The target is glutamyl-tRNA amidotransferase from Pseudomonadota, possibly a single domain of it.

Target sequence: MRNKFMDDMKDAMRGGDKEKVATLRLIMAALKERDIAARSEGVEDGVGDDEVIAILAKMIKQREESAKVYDEGGRPEMAQAERKEIEIIRDYLPSQLDDDEVAQAINLAIKDAEANCLKDMGKVMALLKERHAGQLDFGKASAAIRARLQETA

Starting minibinder sequence: SGETPEALAAQFDRVAANPEDPDALEKLKKIFEQMEELVKAGKADLENRIKFHPIRAALEKFKADKLLQ

The two are predicted to dock like this:
């Protein structure tokens, strides 16, 4: 996955796409910062694809928040610039689940983890992240799972 | 502390202007965290919330310049 960011940046440079070059530099810097932190924590091979996807999703969420504030503040060109960066980053993520697919994924993860109480949250979240990394908002999913497990207590 | 978003932004610019400082990246991250806390706590009006987002972008660029050469 990392060689793709560098190769795509080289292609964007040859094509004169300065916005894509800048965005890819930001991605590679975020990955390097995480690798450095992971090495100091004892992770020998750098971060895996699941963590790369999580970093990209975070970058998108931050830019969605920025675009919303820029629109509220009457700064539509700044909001548009953020949304263009989002589209560049999104091309590296897998397809997003819709609401019905998320609900189905949660139900299956609860069933497969044999989860029936809040102590099982970790198992359910681990299965969901393993199966659907980068395809859904895990913060919202966590809230939904918590509500489901409290109802069955 | 009693730092305002305007004061934090000015502090960010001063630290960023000295990339040769080996602690510059860590200092910028702490300033950003302080500003983020003000925004999350609702202690920043709309104009100052708008300033937060260019600072995030500036921090990202500083990281890229520092970490990728």
């Amino acid at each position: 996955m990392r060689n793709k960011f560098m190769d795509d940046m080289k292609d964007a440079m040859r094509g004169g796409d300065k916005e894509k070059v800048a965005t890819l530099r930001l991605i590679m810097a975020a990955l390097k910062e995480r690798d450095i932190a992971a090495r100091s924590e004892g992770v020998e091979d750098g971060v895996g694809d699941d963590e790369v996807i999580a970093i990209l999703a975070k970058m998108i969420k931050q830019r969605e928040e920025s675009a919303k504030v820029y629109d509220e503040g009457g700064r539509p060109e700044m909001a548009q610039a953020e949304r263009k960066e989002i589209e560049i980053i999104r091309d590296y993520l897998p397809s997003q689940l819709d609401d019905d697919e998320v609900a189905q994924a949660i139900n299956l993860a609860i069933k497969d983890a044999e989860a029936n109480c809040l102590k099982d949250m970790g198992k359910v979240m681990a299965l969901l992240k393993e199966r659907h990394a980068g395809q859904l908002d895990f913060g919202k999913a966590s809230a939904a799972i918590r509500a489901r497990l409290q109802e069955t207590a | 502390s009693g730092e305002t978003p305007e004061a934090l932004a000015a502090q960010f610019d001063r630290v960023a202007a000295n990339p040769e400082d080996p602690d510059a990246l860590e200092k910028l991250k702490k300033i950003f965290e302080q500003m983020e806390e003000l925004v999350k706590a609702g202690k920043a009006d709309l104009e100052n919330r708008i300033k937060f987002h260019p600072i995030r972008a500036a921090l990202e660029k500083f990281k890229a310049d520092k970490l990728l050469q």

All structures and binding outcomes described here are computed predictions, not measurements.

## Variant 1

With A to W at position 64 and L to D at position 67, both in the binder's third helix, affinity is predicted to fall sharply from that of the parent (the best design so far, here the starting one). Originally, A64 grazes target R25, L26 and A29, while L67 rests on target E33 and makes a backbone hydrogen bond with K32. The variant has no reliable pose. An aspartate near E33 could be repelled, though the tryptophan's bulk may also matter.

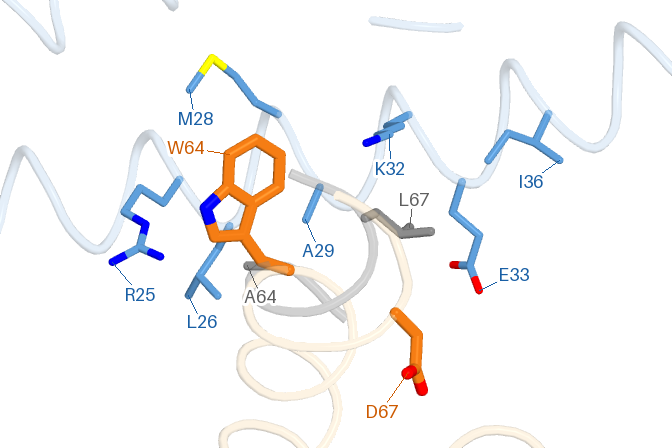
A to W at 64 and L to D at 67 near target R25, A29, K32 and E33, with old side chains gray, new ones orange and target residues blue. Each close-up shows one of several predicted models, with close polar atoms joined by dashes; the text follows the consensus of the predictions, so the two can differ.

## Variant 2

Carrying K to Y at position 29, I to Y at position 50 and E to Q at position 60, the design is predicted to be a much weaker binder than the parent. Position 29, in the second helix, loses its salt bridge to target E33, and Q60 only hydrogen-bonds to target R63 where E60 formed a salt bridge. Binder I50 lay against V69, Y70 and G73, whereas Y50 reaches only V69. Poorer charge pairing and poorer packing may both contribute.

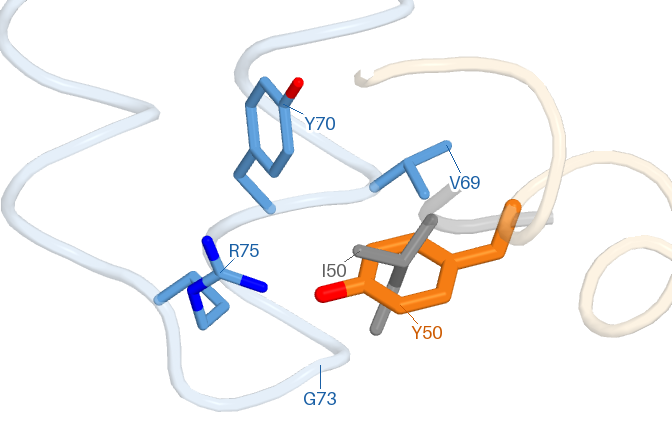
I to Y at 50, with target V69, Y70 and G73.

## Variant 3

Introduced into the parent, E to Q at position 47 and A to N at position 64 produce a large predicted loss in binding. Position 47 makes no lasting contact with either side chain. N64 lies against target R25 and hydrogen-bonds to it, but binder D65 loses its salt bridge to that arginine. The new bond may be a poor exchange for the charge pair.

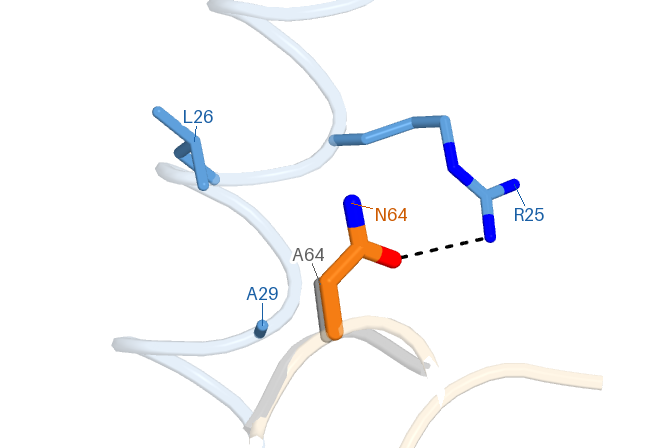
A to N at 64, with target R25, L26 and A29.

## Variant 4

The substitutions K to N at position 29, R to S at position 56 and E to D at position 60 are expected to lower affinity greatly. Binder R56 touched target Q62, hydrogen-bonded to S66 and formed a salt bridge with E82, and the short serine keeps none of this. N29 reduces the salt bridge with target E33 to a hydrogen bond. D60 preserves the glutamate's contacts, making the two basic residues the likelier losses.

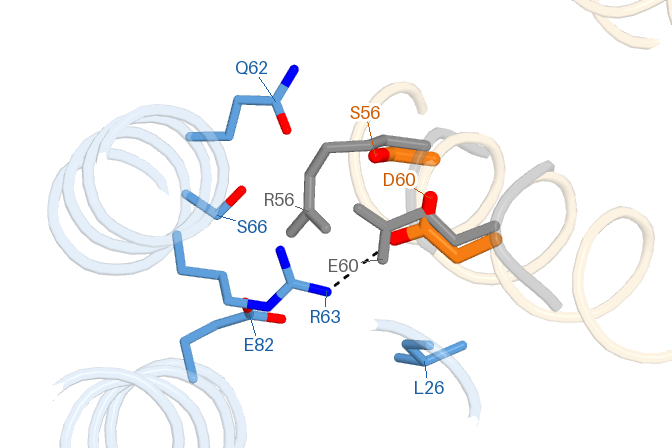
E to D at 60 and R to S at 56, with target Q62, R63, S66 and E82.

## Variant 5

Given P to L at position 54, A to D at position 64 and L to M at position 67, computed affinity decreases steeply. In the parent, P54 sits against target Y70, A64 near R25, L26 and A29, and L67 against E33. The variant cannot be placed with confidence, so no new contacts are available to explain the result.

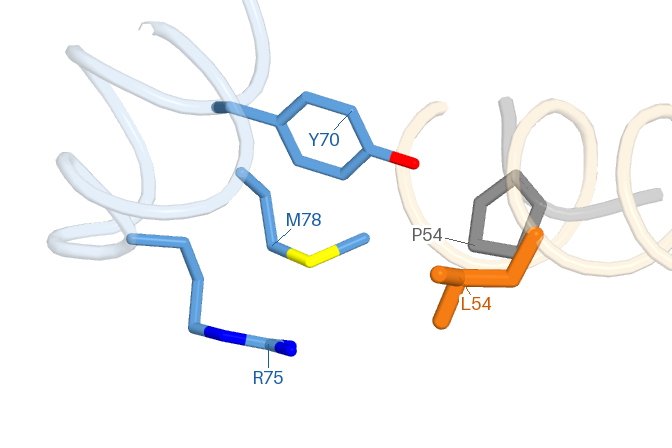
P to L at 54, with target Y70, R75 and M78.

## Variant 6

With L to R at position 46, A to W at position 64 and L to W at position 68, the design is predicted to be a weaker binder than the parent. R46 replaces packing on target E72 with a hydrogen bond to its backbone. W64 covers target M9, R25, M28 and A29, and W68 keeps the leucine's contacts with M28 and A29 while exchanging R25 for K32. However, the salt bridges from binder R49 to E72 and binder D65 to R25 disappear, as does the backbone bond from L67 to K32. The large rings may gain surface at their neighbors' expense.

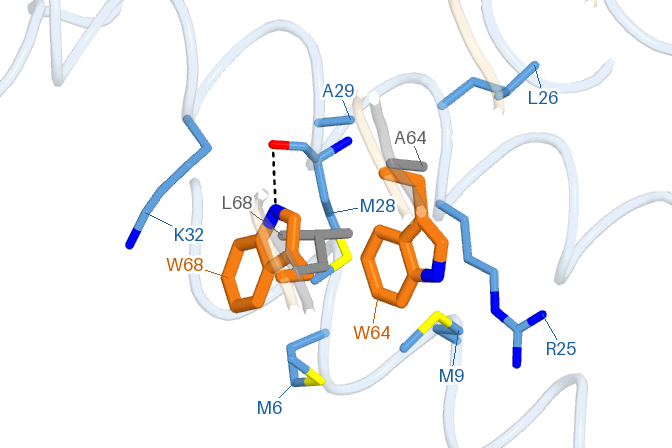
L to W at 68 and A to W at 64, with target M9, R25, M28, A29 and K32.

## Variant 7

In the parent, A to P at position 64 and L to H at position 67 produce a severe predicted loss in binding. No dependable pose remains. Proline lacks the amide hydrogen a helix needs and may distort this stretch, while histidine is a more polar replacement for the leucine lying on target E33. Their effects cannot be separated.

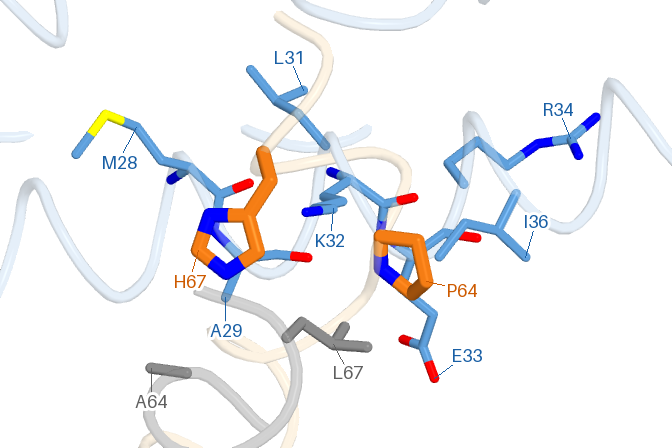
L to H at 67 and A to P at 64, overlaid on the parent's pose near target A29, K32 and E33.

## Variant 8

Together, R to L at position 49 and K to R at position 63 are expected to raise affinity. L49 gives up the salt bridge to target E72 and settles against V69, a nonpolar partner suited to leucine, although binder I50 loses touch with V69 and Y70. Binder R63 keeps the lysine's salt bridge to target E33 and also lies against A30. Either new contact could underlie the gain. Both substitutions are carried forward into the new parent.

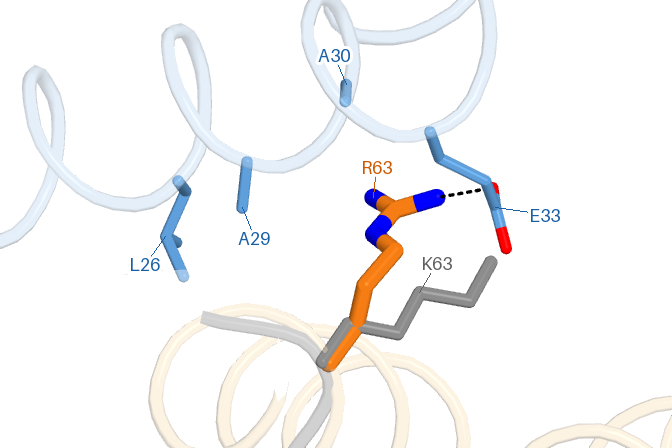
K to R at 63, with target A29, A30 and E33.

## Variant 9

With R to N at position 56, E to R at position 60 and L to P at position 68, affinity is predicted to drop a long way. The variant has no trustworthy pose, and each substitution offers a possible reason. N56 lacks the charge that paired with target E82, R60 puts a positive charge where an acid paired with target R63, and P68 removes the leucine covering target R25, M28 and A29.

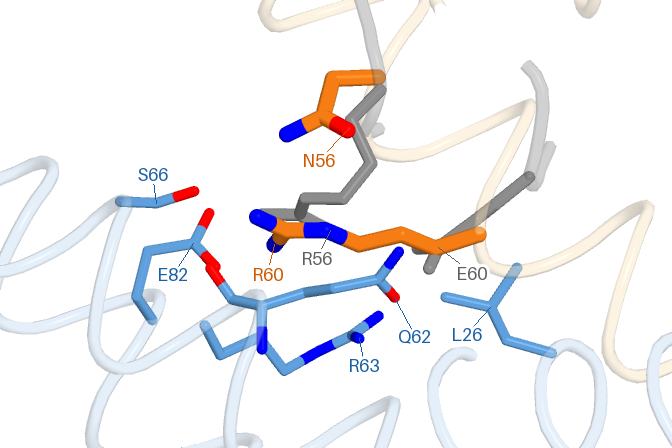
R to N at 56 and E to R at 60, overlaid on the parent's pose near target R63, S66 and E82.

## Variant 10

Bearing E to P at position 47 and L to R at position 49, the design is modelled as a far weaker binder than the parent. It has no reliable placement on the target. E47 had no stable contact to lose, while L49 lay against target V69. Since the starting design docks with R49, the earlier contacts do not account for so large an effect.

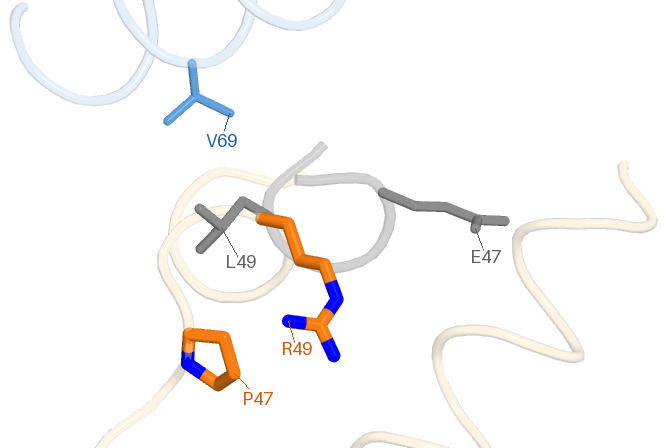
L to R at 49 and E to P at 47, with target V69.

## Variant 11

Introducing L to W at position 49 and E to D at position 60 produces a loss in predicted binding. W49 still meets target V69, and D60 keeps the salt bridge to target R63 while also touching L26. Elsewhere, binder I50 leaves G73 and binder R63 leaves A30. The bulky ring may shift the helix, though it is not tested alone.

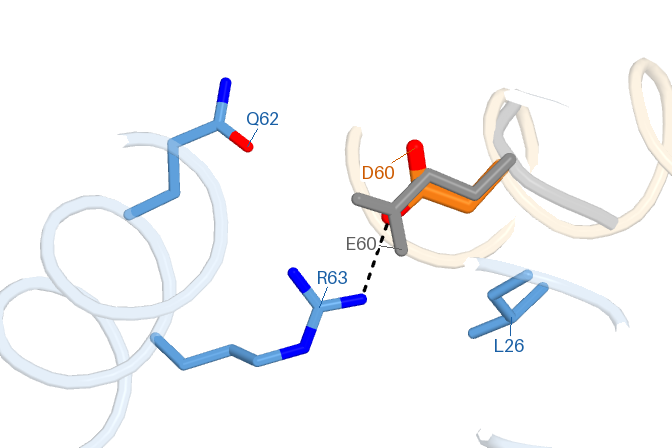
E to D at 60, with target L26, Q62 and R63.

## Variant 12

The combination of L to Y at position 46 and L to K at position 67 is expected to lower affinity substantially. The parent's L46 lies on target E72 and G73, and its L67 on E33. Although lysine might in principle pair with E33, no confident pose emerges. Every replacement of L67 has ended this way, suggesting that the leucine matters, but each came with other changes.

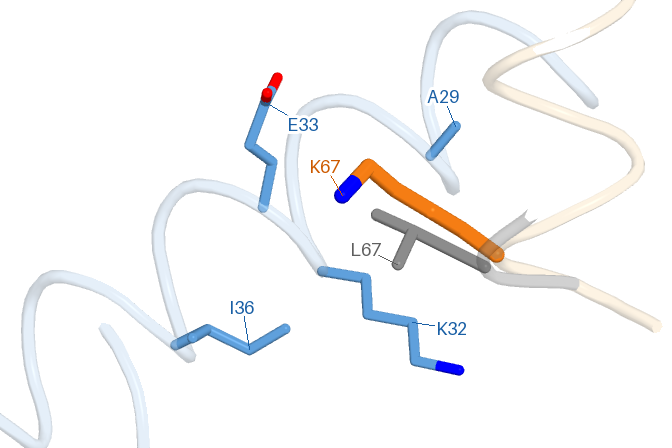
L to K at 67, with target K32, E33 and I36.

## Variant 13

Following L to T at position 46 and E to Q at position 60, computed affinity decreases markedly. The shorter T46 no longer reaches target E72 or G73, and binder L49 comes away from V69. Q60 hydrogen-bonds to target Q62 and R63 but cannot form the salt bridge. As in variant 2, neutralizing position 60 accompanies a large loss, although lost packing could also be responsible.

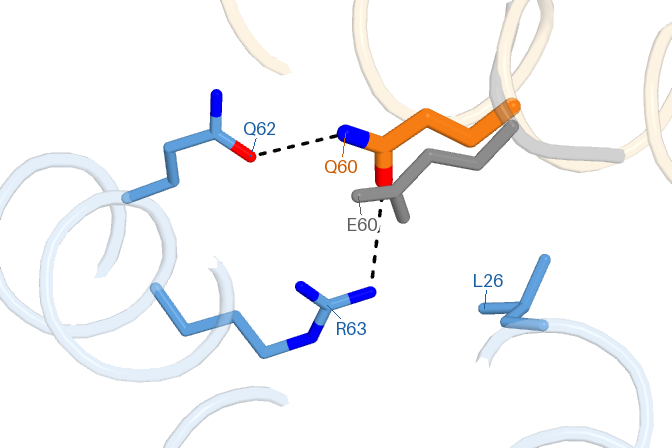
E to Q at 60, with target L26, Q62 and R63.

## Variant 14

Carrying E to P at position 47, P to M at position 54 and E to D at position 60, the design is predicted to be a stronger binder than the parent. Where P54 touched only target Y70, the long, flexible M54 also reaches M78 and makes a backbone hydrogen bond with Y70. Binder H53 gains a similar bond and I50 returns to Y70, though it leaves G73 and L49 leaves V69. D60 retains the salt bridge to target R63, and P47 stays out of contact.

Both P47 and D60 appeared in variants predicted to be weaker, so the closer fit around Y70 is a plausible, if unisolated, source of the gain. All three substitutions pass into the new parent.

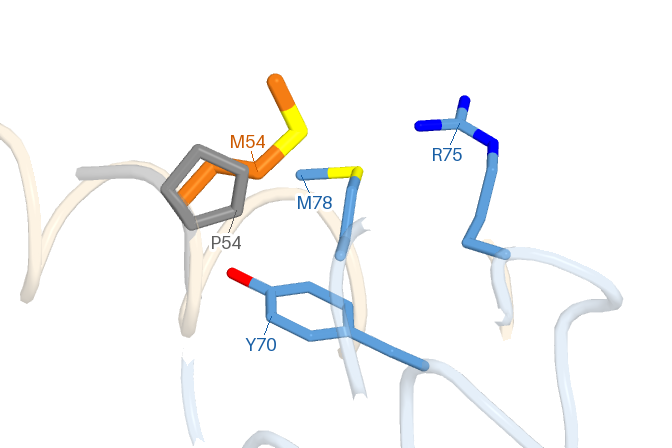
P to M at 54, with target Y70, R75 and M78.

## Variant 15

Placed in the parent, L to I at position 68 and Q to L at position 69 produce essentially no net change in predicted binding. I68 covers the same target R25, M28 and A29 as the leucine, consistent with their similar size and chemistry. Backbone hydrogen bonds to R25 appear from binder A64, I68 and L69, the last at the chain's end where glutamine scarcely made contact. They bring no evident benefit, and the parent is retained.

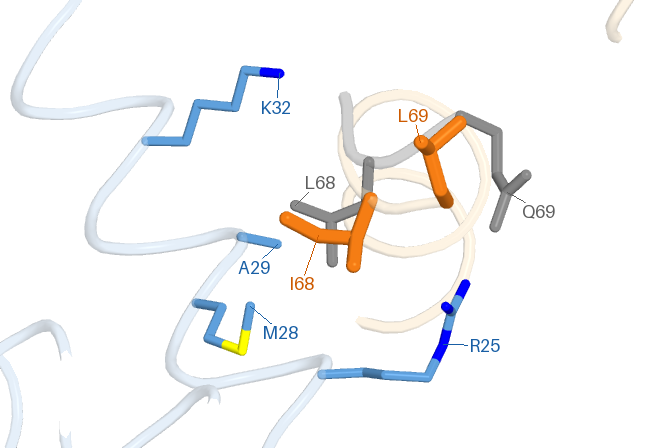
L to I at 68 and Q to L at 69, with target R25, M28 and A29.

## Variant 16

In the binder, N to S at position 48, M to K at position 54 and R to L at position 63 are expected to lower affinity. Position 48 has no steady contact before or after. K54 reproduces the methionine's contacts with target Y70 and M78 but brings a positive charge close to R75. L63 still lies on target A29 and E33, without the salt bridge. With packing preserved, the charge changes are the likely cause.

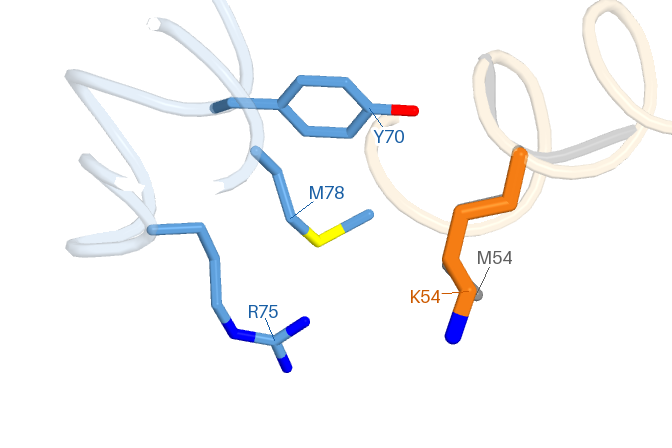
M to K at 54, with target Y70, R75 and M78.

## Variant 17

With M to F at position 54 and R to Y at position 56, affinity is predicted to decrease. F54 keeps target M78 and the backbone bond with Y70 but no longer packs against Y70, perhaps because a rigid ring adapts less readily. Y56 rests on target Q62. It avoids the arginine's proximity to the like-charged target R63, but forfeits the hydrogen bond to S66 and the salt bridge to E82, which may matter more.

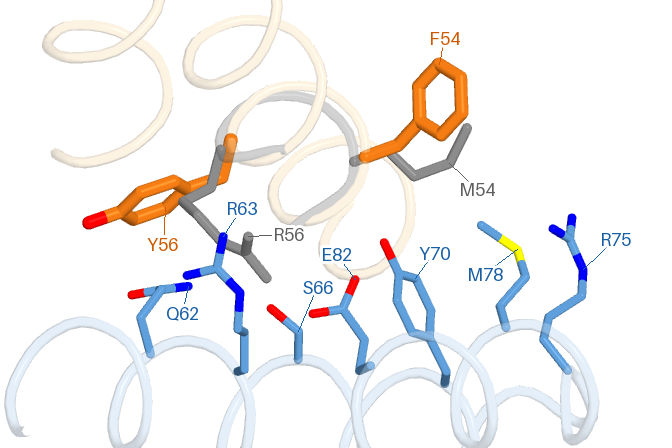
M to F at 54 and R to Y at 56, with target S66, Y70, M78 and E82.

## Final design and target preferences

The best design is variant 14, which combines P47, L49, M54, D60 and R63. It is predicted to bind far better than the starting design, with a confidently modelled interface.

Final sequence: SGETPEALAAQFDRVAANPEDPDALEKLKKIFEQMEELVKAGKADLPNLIKFHMIRAALDKFRADKLLQ

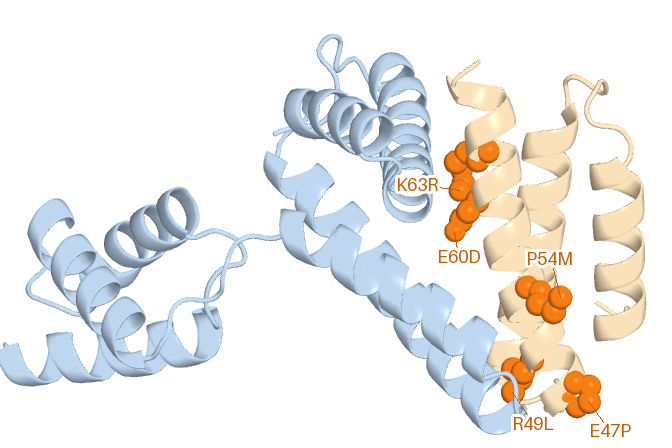
The whole final complex, with the target pale blue, the binder pale orange and side chains that differ from the start as orange spheres.

The predictions favor a binder whose third helix lays medium-sized nonpolar side chains on two target patches. On one, binder L46 covers E72 and G73, I50 and M54 meet Y70, and M54 extends to M78. Binder H53, never varied, spans E65, S66, V69 and Y70. On the other patch, binder L67 lies on E33, and leucine or isoleucine at 68 covers R25, M28 and A29, beside a small alanine at 64. Leucine is favored at 49, although it has no steady contact in the final complex.

They also favor matched charges: binder K29 and R63 for target E33, binder R56 for E82 and the hydroxyl of S66, an acid at 60 for target R63, and binder D65 for R25.

The changes to avoid, on these predictions, are removing those charges, placing a positive residue at 54 near target R75, replacing L46 or L67, and adding bulky aromatics or prolines at the contact positions. Because every variant combines substitutions, these preferences for individual positions remain inferences.